The target is a DUF333 domain-containing protein from Chryseobacterium, or possibly one domain of it: MKKFIMPAVVMLMATGAAFAAKKTDSSKAVVSGYRFGNAGEPACVITPKSCETSGNIVCTYNGQQLHQLEDSMCGDELFEIVTNP

The starting design is a 93-residue helical minibinder: QNPMNMLRRYRKAMAAKLSKKHMKIIKKNMKDFKKEVLKNGGKDDRKIARKHRRKFFKEVKKEVKPKDIDKVLAVGAMSFEIMKRELKALLAQ

The predicted pose of the binder on its target:
């Protein structure tokens, strides 16, 4: 098995994710929602729910507000996806 | 019930496991964050929060042992959110 290299994947992921997000920076982007971690967990933990980066209704999952991941921390609040206004 | 009260209680419980040194780092960063939000009248609070979270992250990575980084970051991030919400409520009066 060829060793796929984490450094190259990390660089591509960072640039790729930034590229995708930039095309919608004047509007909304859909991202994974994260929650605060419990004791023994990372500081910010991914959930199965997706949210939007802007909106009027705070994104929640199991009664918790969801955030965007920033520097291994939970950062900006996220919003519920609105599909048919 | 009240999501802010739940967050405050959770942050308090996790903060009790931190050293005085770690709490001092968090408190200093919260003080600086609060000062800038108030100076700016609450404008651009998301941008100001991002700036201070990044500064806090860099400080934690420099000053805190690797085994403790996640718990200090967790308490700090909760503290930023609580502070942001409290300041928003204060400025809306």
């Amino acid at each position: 098995m060829k060793k796929f290299i984490m450094p190259a994947v990390v660089m591509l992921m960072a640039t790729g994710a930034a590229f995708a997000a930039k095309k919608t920076d004047s509007s909304k982007a859909v991202v994974s929602g994260y929650r605060f971690g419990n004791a023994g967990e990372p500081a910010c933990v991914i959930t199965p729910k997706s949210c939007e980066t802007s909106g009027n209704i705070v994104c929640t999952y199991n009664g918790q507000q969801l955030h965007q991941l920033e520097d291994s921390m939970c950062g900006d609040e996220l919003f519920e996806i609105v599909t048919n206004p | 019930q009240n999501p802010m009260n739940m967050l405050r209680r959770y942050r308090k419980a996790m903060a009790a496991k931190l050293s005085k040194k770690h709490m001092k780092i968090i408190k200093k960063n919260m003080k600086d964050f609060k000062k800038e939000v108030l100076k700016n009248g609450g404008k651009d609070d998301r941008k100001i929060a991002r700036k201070h979270r990044r500064k806090f992250f860099k400080e934690v990575k420099k000053e805190v042992k690797p085994k403790d980084i996640d718990k200090v970051l967790a308490v700090g991030a909760m503290s930023f959110e609580i502070m942001k919400r409290e300041l928003k409520a204060l400025l809306a009066q």

The site spans strands and loops of the target. Its acidic residues are E70, D71, D76 and E77, while F36, P42, A43 and M73 offer nonpolar surface, and N38, Q65 and H67 add polar groups. The binder's helix 1 lies against target residues F36 to N38, and helix 3 follows the stretch from E70 to D76. Helix 4 reaches target F36, A43, Q65, H67, M73 and E77.

All structures and binding effects here are computed predictions, and none has been measured. Each step is made on, and compared with, the best design so far, called the baseline.

Step 1 makes the change R53H in helix 3. The binder's R53 forms salt bridges with target E70 and D76 and rests against G75. Binding to the target under R53H is predicted to be severely impaired. The variant finds no reliable placement on the target, so its contacts cannot be read. Histidine is shorter than arginine and mostly uncharged, and it probably cannot link these acidic side chains. The starting design remains the baseline.

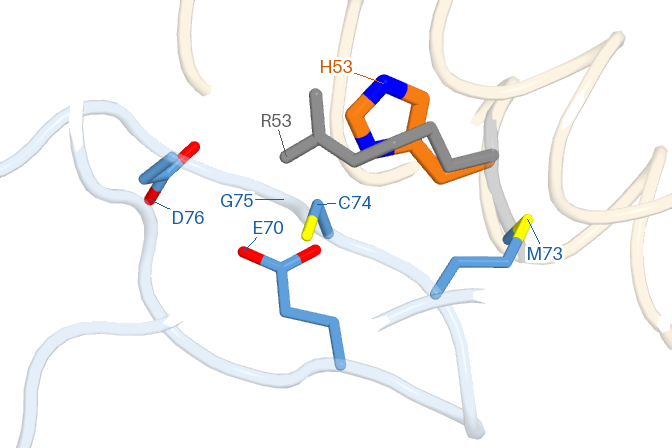
R53H laid onto the baseline's pose near target E70, G75 and D76, with the old side chain in gray, the new one in orange and target residues in blue. In every panel, a dashed line is a polar contact in that particular model; the discussion ignores those that don't recur across predictions.

Step 2 combines R50K and R54N, both in helix 3. R50 lies against target D76 and forms a salt bridge with it, while R54 only grazes target D71. Once the pair is introduced, the predicted interaction weakens, and neither change is kept. K50 still pairs with the charge of D76 but no longer packs against it, and N54 has no lasting contact. Binder R46 picks up target F79. Lysine may be a poor substitute for arginine's broad, flat end group, though R54N could share the blame.

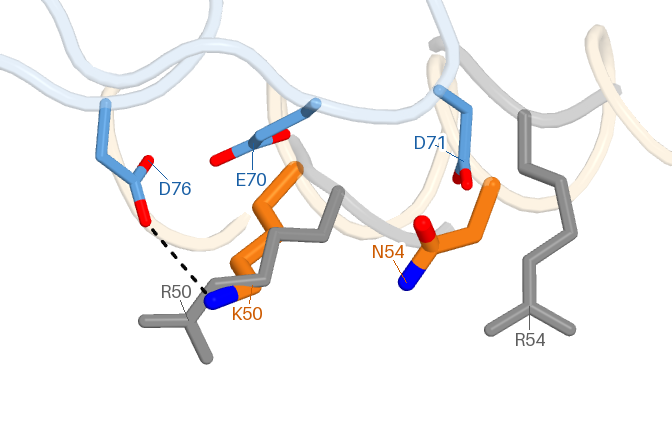
R50K and R54N beside target E70, D71 and D76.

Step 3 moves to helix 4 with D70M and L73A. Binder D70 brushes target P42 and A43, and binder L73 sits against target M73. All told, this variant is expected to bind more weakly, so it is set aside. Both new side chains touch target M73, as does binder F57, so the contacts alone do not explain the drop. Alanine may cover the methionine less well than leucine does, but the effects of the two changes cannot be separated.

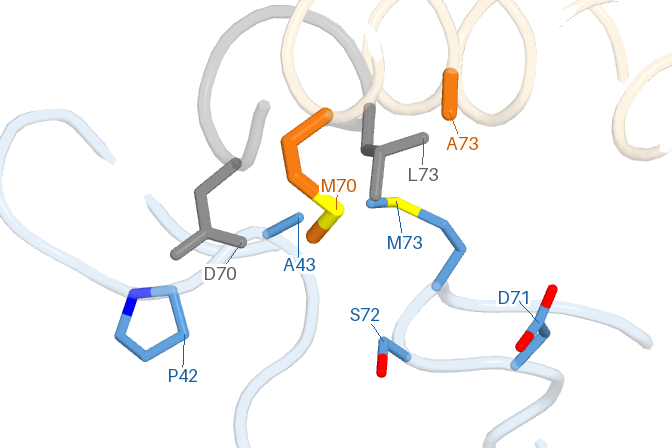
D70M and L73A with target P42, A43 and M73.

Step 4 is A77V, at a helix 4 alanine that touches target M73. With A77V, the binder is predicted to hold the target about as well as the baseline, which stays in place. V77 reaches target F36 as well as M73, and several neighbors shift: binder F57 gains target M73 while F56 loses it, and binder A74 leaves target A43. The extra bulk seems to redistribute the packing without improving it.

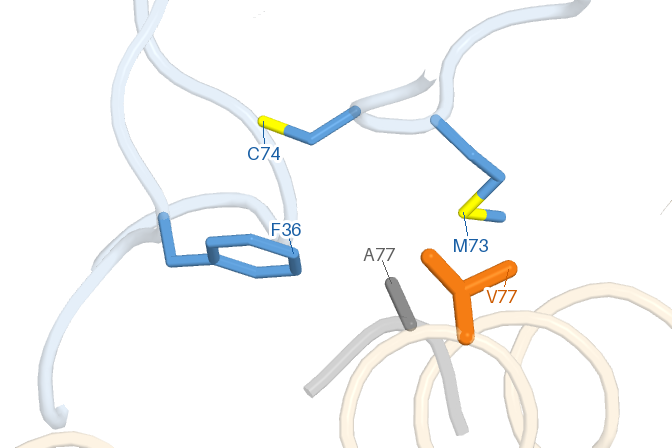
A77V with target F36, M73 and C74.

Step 5 pairs F57Y in helix 3 with R85L in helix 4. F57 rests on target D71, and R85 has a hydrogen bond to target Q65 and a salt bridge to E77. When these changes are modeled, the complex is essentially unaffected, and they are not carried forward. Y57 keeps the contact with D71, whereas L85 has no steady partner. Unless the two effects cancel, the added hydroxyl is tolerated and the polar contacts of R85 contribute little.

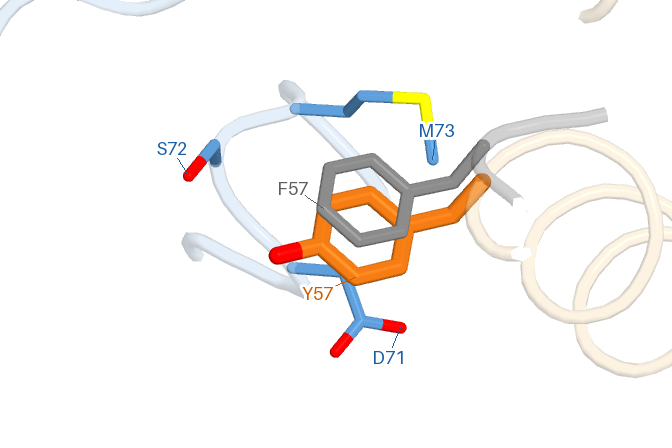
F57Y next to target D71, S72 and M73.

Step 6 brings D70E and E81H to helix 4. Binder D70 only just reaches target P42 and A43, and binder E81 lies against target H67, close to the like charge of E77. If the binder is given both changes, it is predicted to bind far better, and this variant becomes the baseline. The binder's new E70 forms a hydrogen bond to the backbone of target A43, and H81 nestles against target F36, Q65 and H67. The longer glutamate plausibly reaches a backbone that aspartate cannot, while histidine replaces a repelling charge with a ring that packs well. Either change, or both, may account for the gain.

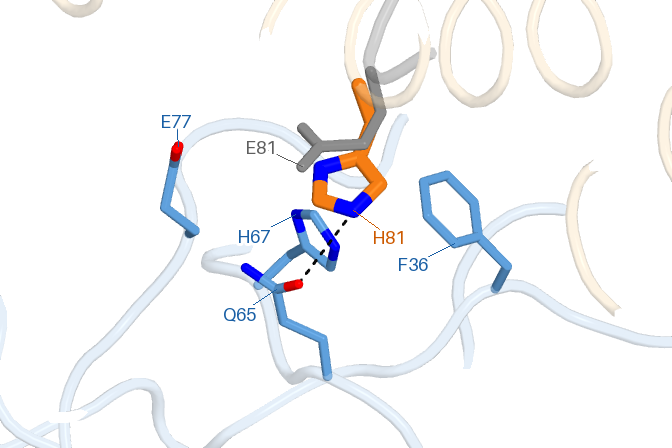
E81H among target F36, Q65, H67 and E77.

Step 7 tries L7M in helix 1 with F57A in helix 3. L7 touches target F36, and in this baseline F57 covers target D71 and M73. Predicted binding under these changes is impaired, and both are dropped. M7 still meets F36, but A57 hardly reaches either former partner. Target D71 also trades its salt bridge to binder R54 for one to K61. Losing the aromatic ring is the likelier cause, although L7M is not tested alone.

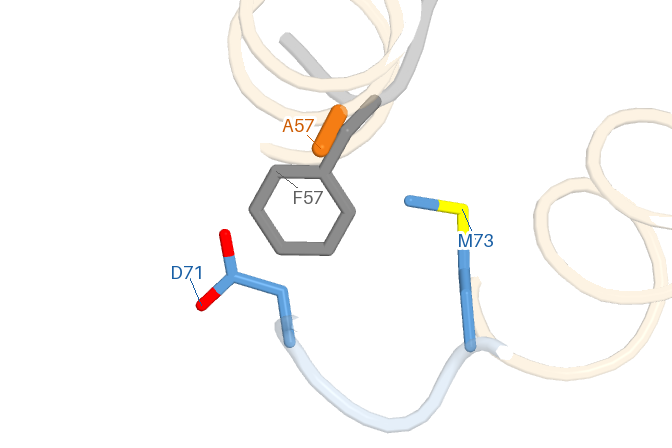
F57A with target D71 and M73.

Step 8 makes R50H, replacing a helix 3 arginine that forms a salt bridge with target D76. Once R50H is introduced, the computed interaction weakens, so R50 stays. H50 makes a hydrogen bond to target E70 in place of the bridge, and binder H81 loses its packing against target Q65. A mostly neutral ring seems unable to replace a positive charge facing this acidic strand.

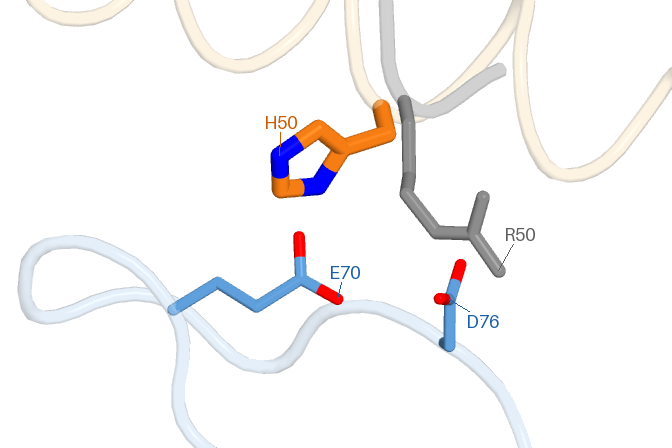
R50H near target E70 and D76.

Step 9 joins R53E in helix 3 to A77L in helix 4. R53 bridges target E70 and D76 and lies over G75, while A77 touches target M73. All told, the variant is predicted to bind far more weakly, and it is discarded. No dependable bound arrangement emerges. Glutamate at 53 would put a negative charge among acids, a reading that agrees with the loss under R53H. Leucine may also crowd position 77, but its share is unknown.

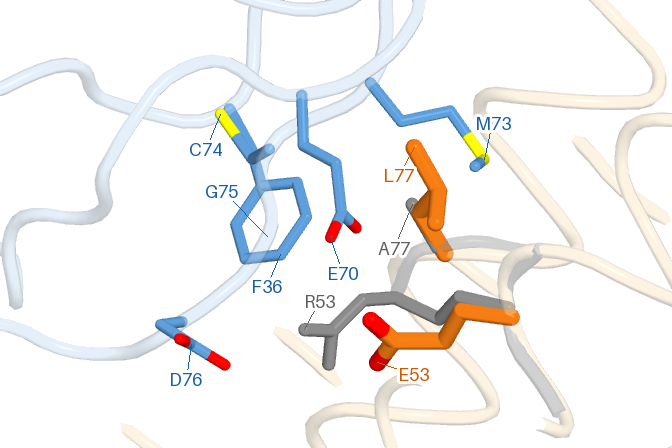
R53E and A77L laid onto the baseline's pose, with target F36, E70, M73 and D76.

Step 10 is R50N, again at the arginine paired with target D76. With asparagine here, the binder is expected to hold the target far more loosely, and the baseline stands. N50 keeps a hydrogen bond to D76 without the charge pairing, and binder R54 loses its salt bridge to target D71. Together with the lysine and histidine variants, this suggests that position 50 benefits from both the charge and the shape of arginine. The contacts do not settle why asparagine fares worse than histidine.

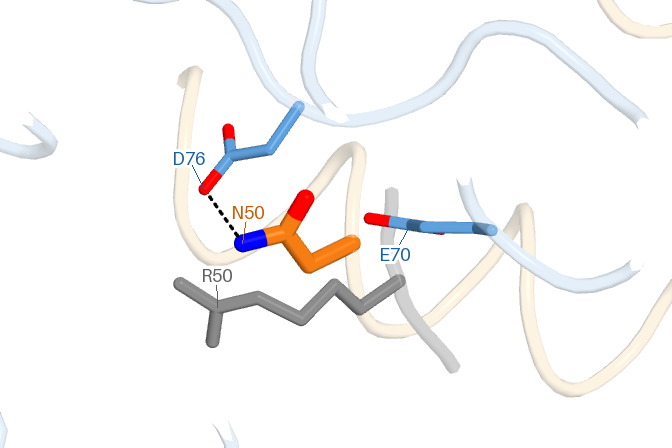
R50N near target E70 and D76.

Step 11 combines R46M and R53N in helix 3. R46 packs against target D76, forms a salt bridge with it, and donates hydrogen bonds to the backbone of target T53 and E77. R53 pairs with target E70 and D76. When the changes are modeled, the complex is greatly destabilized, and neither is kept. The binder's placement is too uncertain to assign contacts. Removing positive charge around D76 is the probable cause, but since replacing R53 alone is already very costly, this step says little about R46 itself.

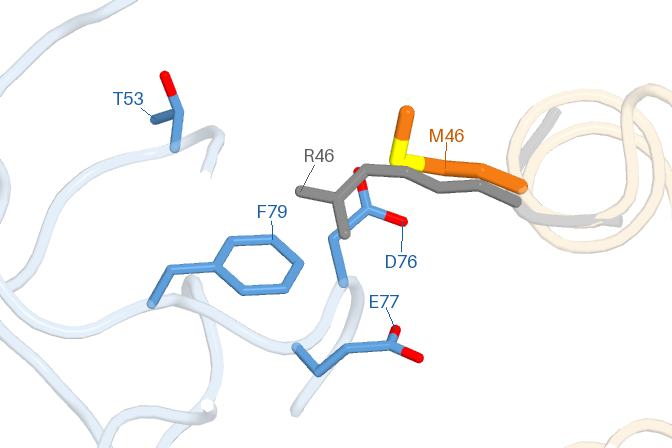
R46M laid onto the baseline's pose, with target T53, D76, E77 and F79.

Step 12 turns to helix 1 with Y10K. In the baseline, Y10 leans on target N38 and forms a hydrogen bond to the backbone of A39. If the binder is given Y10K, it is expected to bind better, and the change joins D70E and E81H in the baseline. K10 makes hydrogen bonds to the backbone of target F36 and to N38. Binder M14 now packs against N38, and binder E70 settles onto target P42 and A43. A slender, flexible donor may suit this edge of the site better than a bulky ring, allowing closer packing elsewhere.

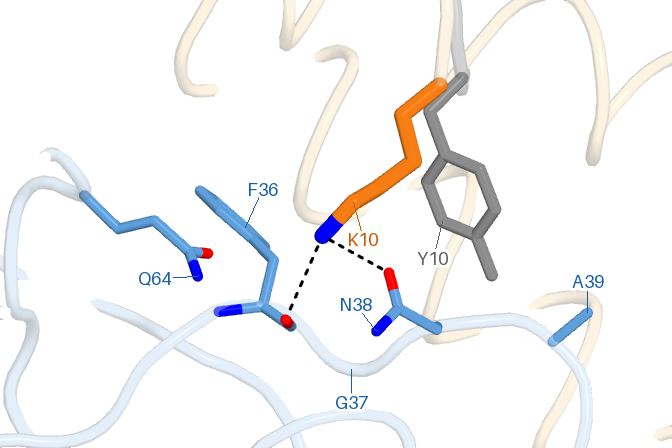
Y10K beside target F36, G37, N38 and A39.

Step 13 is H81Y in helix 4. H81 now lies against target F36, H67 and E77, with a hydrogen bond to Q65. Binding under H81Y is predicted to be roughly preserved, and histidine stays. Y81 packs against the same residues and forms a hydrogen bond to E77, while binder R46 loses its salt bridge to E77 and binder R85 its bond to Q65. Either ring appears to fill this space adequately, with the polar gains and losses perhaps balancing.

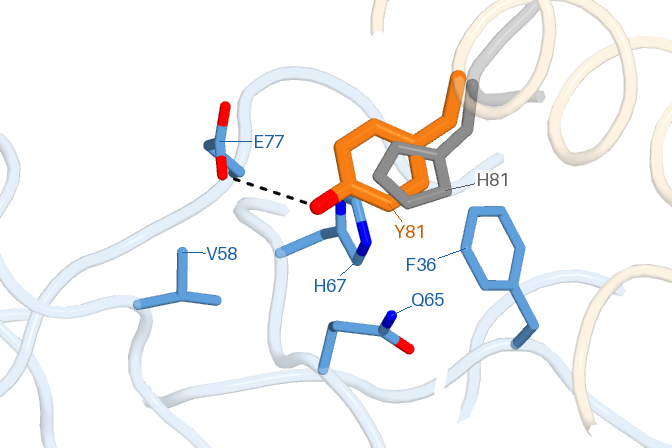
H81Y among target F36, Q65, H67 and E77.

Step 14 makes L90E near the end of helix 4, where the leucine has no regular contact with the target. Once L90E is introduced, the modeled interaction persists much as before, and the change is not adopted. E90 also stays clear of the target, so the position is probably too remote for its charge to matter to binding.

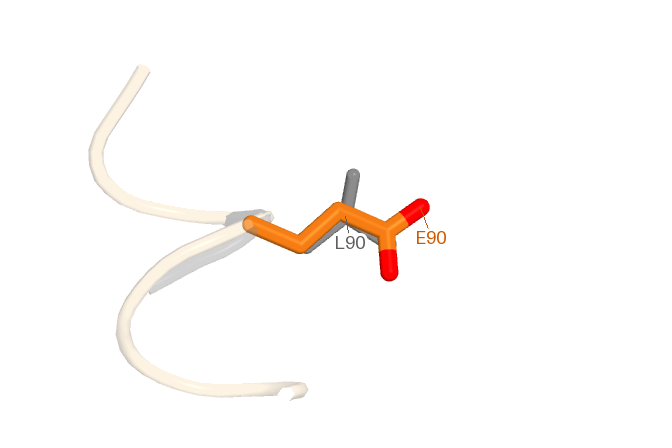
L90E, with no target residue close enough to be drawn.

Step 15 tries K10R in helix 1, where the lysine donates hydrogen bonds to target N38 and the backbone of F36. All told, the K10R variant is predicted to bind about the same, and K10 remains. R10 keeps those bonds and adds some packing against N38. A long, positively charged donor seems to be what suits this position, and either residue provides one.

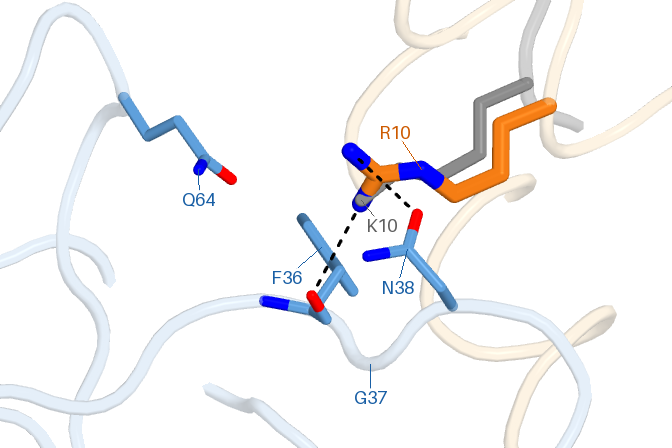
K10R beside target F36, G37, N38 and Q64.

Step 16 is E70Q in helix 4. Binder E70 rests on target P42 and A43 and has a hydrogen bond to the A43 backbone. With glutamine here, computed binding is much like that of the baseline, which is retained. Q70 keeps the backbone bond, though it packs less closely. This suggests that length and hydrogen bonding matter more at this position than negative charge.

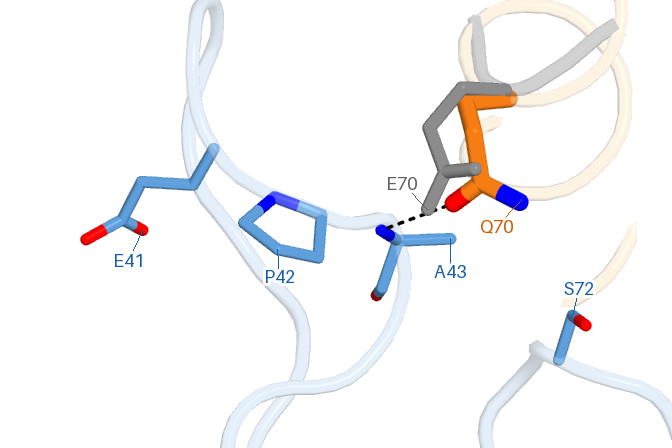
E70Q with target E41, P42, A43 and S72.

Step 17 makes K84D, at a helix 4 lysine that forms a salt bridge with target E77. When K84D is modeled, the complex is largely unaffected, and K84 stays. D84 places a negative charge near E77, and binder R46 also loses its bridge to that residue, so the contacts would suggest a penalty that does not appear. Charge pairs at E77 may be screened by water, which would also fit R85L. The result is a reason not to attribute the gain in step 6 simply to relieved repulsion.

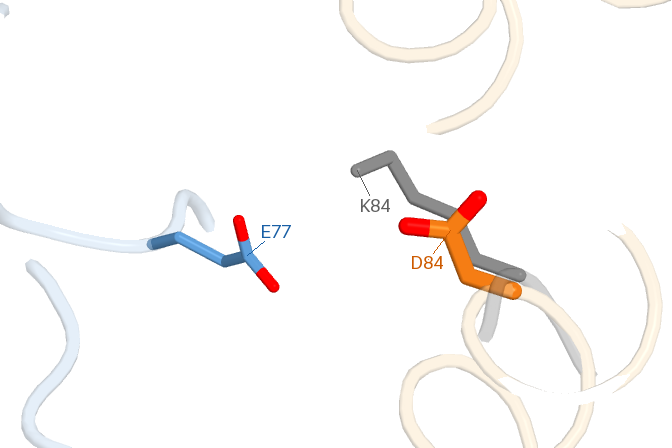
K84D next to target E77.

Step 18 pairs F57V in helix 3 with G76V in helix 4. F57 lies on target D71, and binder G76 has no persistent target contact. If the binder is given both valines, it is predicted to bind far worse, so neither is kept. V57 and V76 both press on target M73, binder F56 loses its contact there, and position 57 no longer covers D71. Loss of the ring would fit the F57A variant, and a branched side chain in place of glycine may also disturb the packing between helices. Neither effect is isolated.

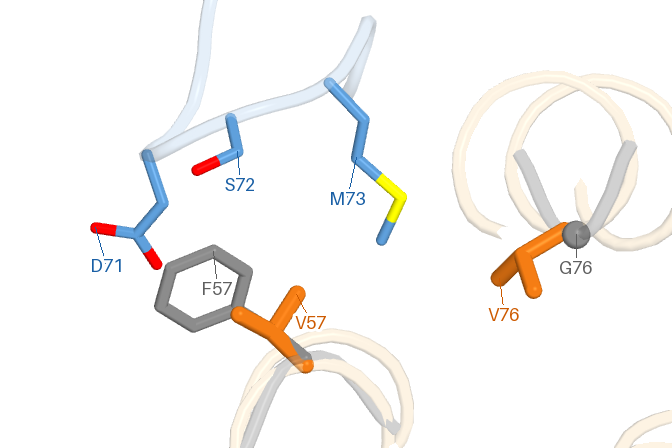
F57V and G76V with target D71, S72 and M73.

The best design overall is the baseline from step 12, which carries Y10K, D70E and E81H. It is predicted to bind far better than the start, and its interface is modeled with confidence.

Its sequence is: QNPMNMLRRKRKAMAAKLSKKHMKIIKKNMKDFKKEVLKNGGKDDRKIARKHRRKFFKEVKKEVKPKDIEKVLAVGAMSFHIMKRELKALLAQ

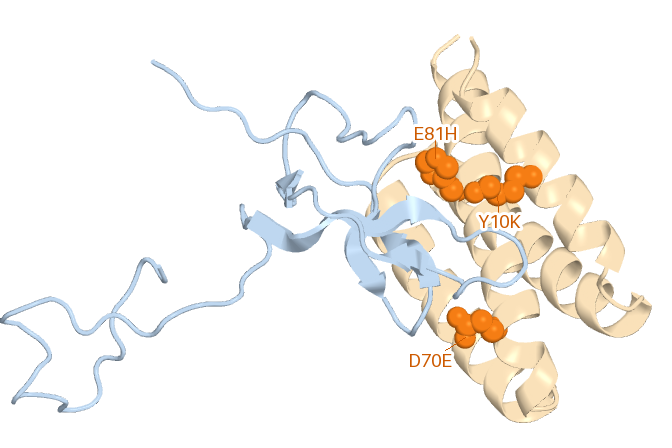
The final complex, with the target in pale blue, the binder in pale orange and the side chains from Y10K, D70E and E81H as orange spheres.

Above all, the predictions favor arginines on helix 3 facing target E70 and D76. Every variant that replaces binder R50 or R53 loses ground, and none lacking R53 docks reliably. Binder R46 belongs to the same cluster, although its own contribution is untested. Around target M73 and D71, they favor keeping the binder's F56, L73 and an aromatic ring at 57, with glycine at 76 and alanine or valine at 77. Binder L7 and M78 supply nonpolar cover for target F36.

The favored designs also have lysine or arginine at binder position 10 for target N38 and the F36 backbone, glutamate or glutamine at 70 to reach the target's A43 backbone, and histidine or tyrosine at 81 against target F36 and H67. Binder positions 84 and 90, and probably 85, appear permissive. The predictions argue most clearly against shortening, neutralizing or reversing the charged side chains at 50 and 53. On the evidence of paired changes only, they also argue against shrinking 57 or 73 and adding bulk at 76.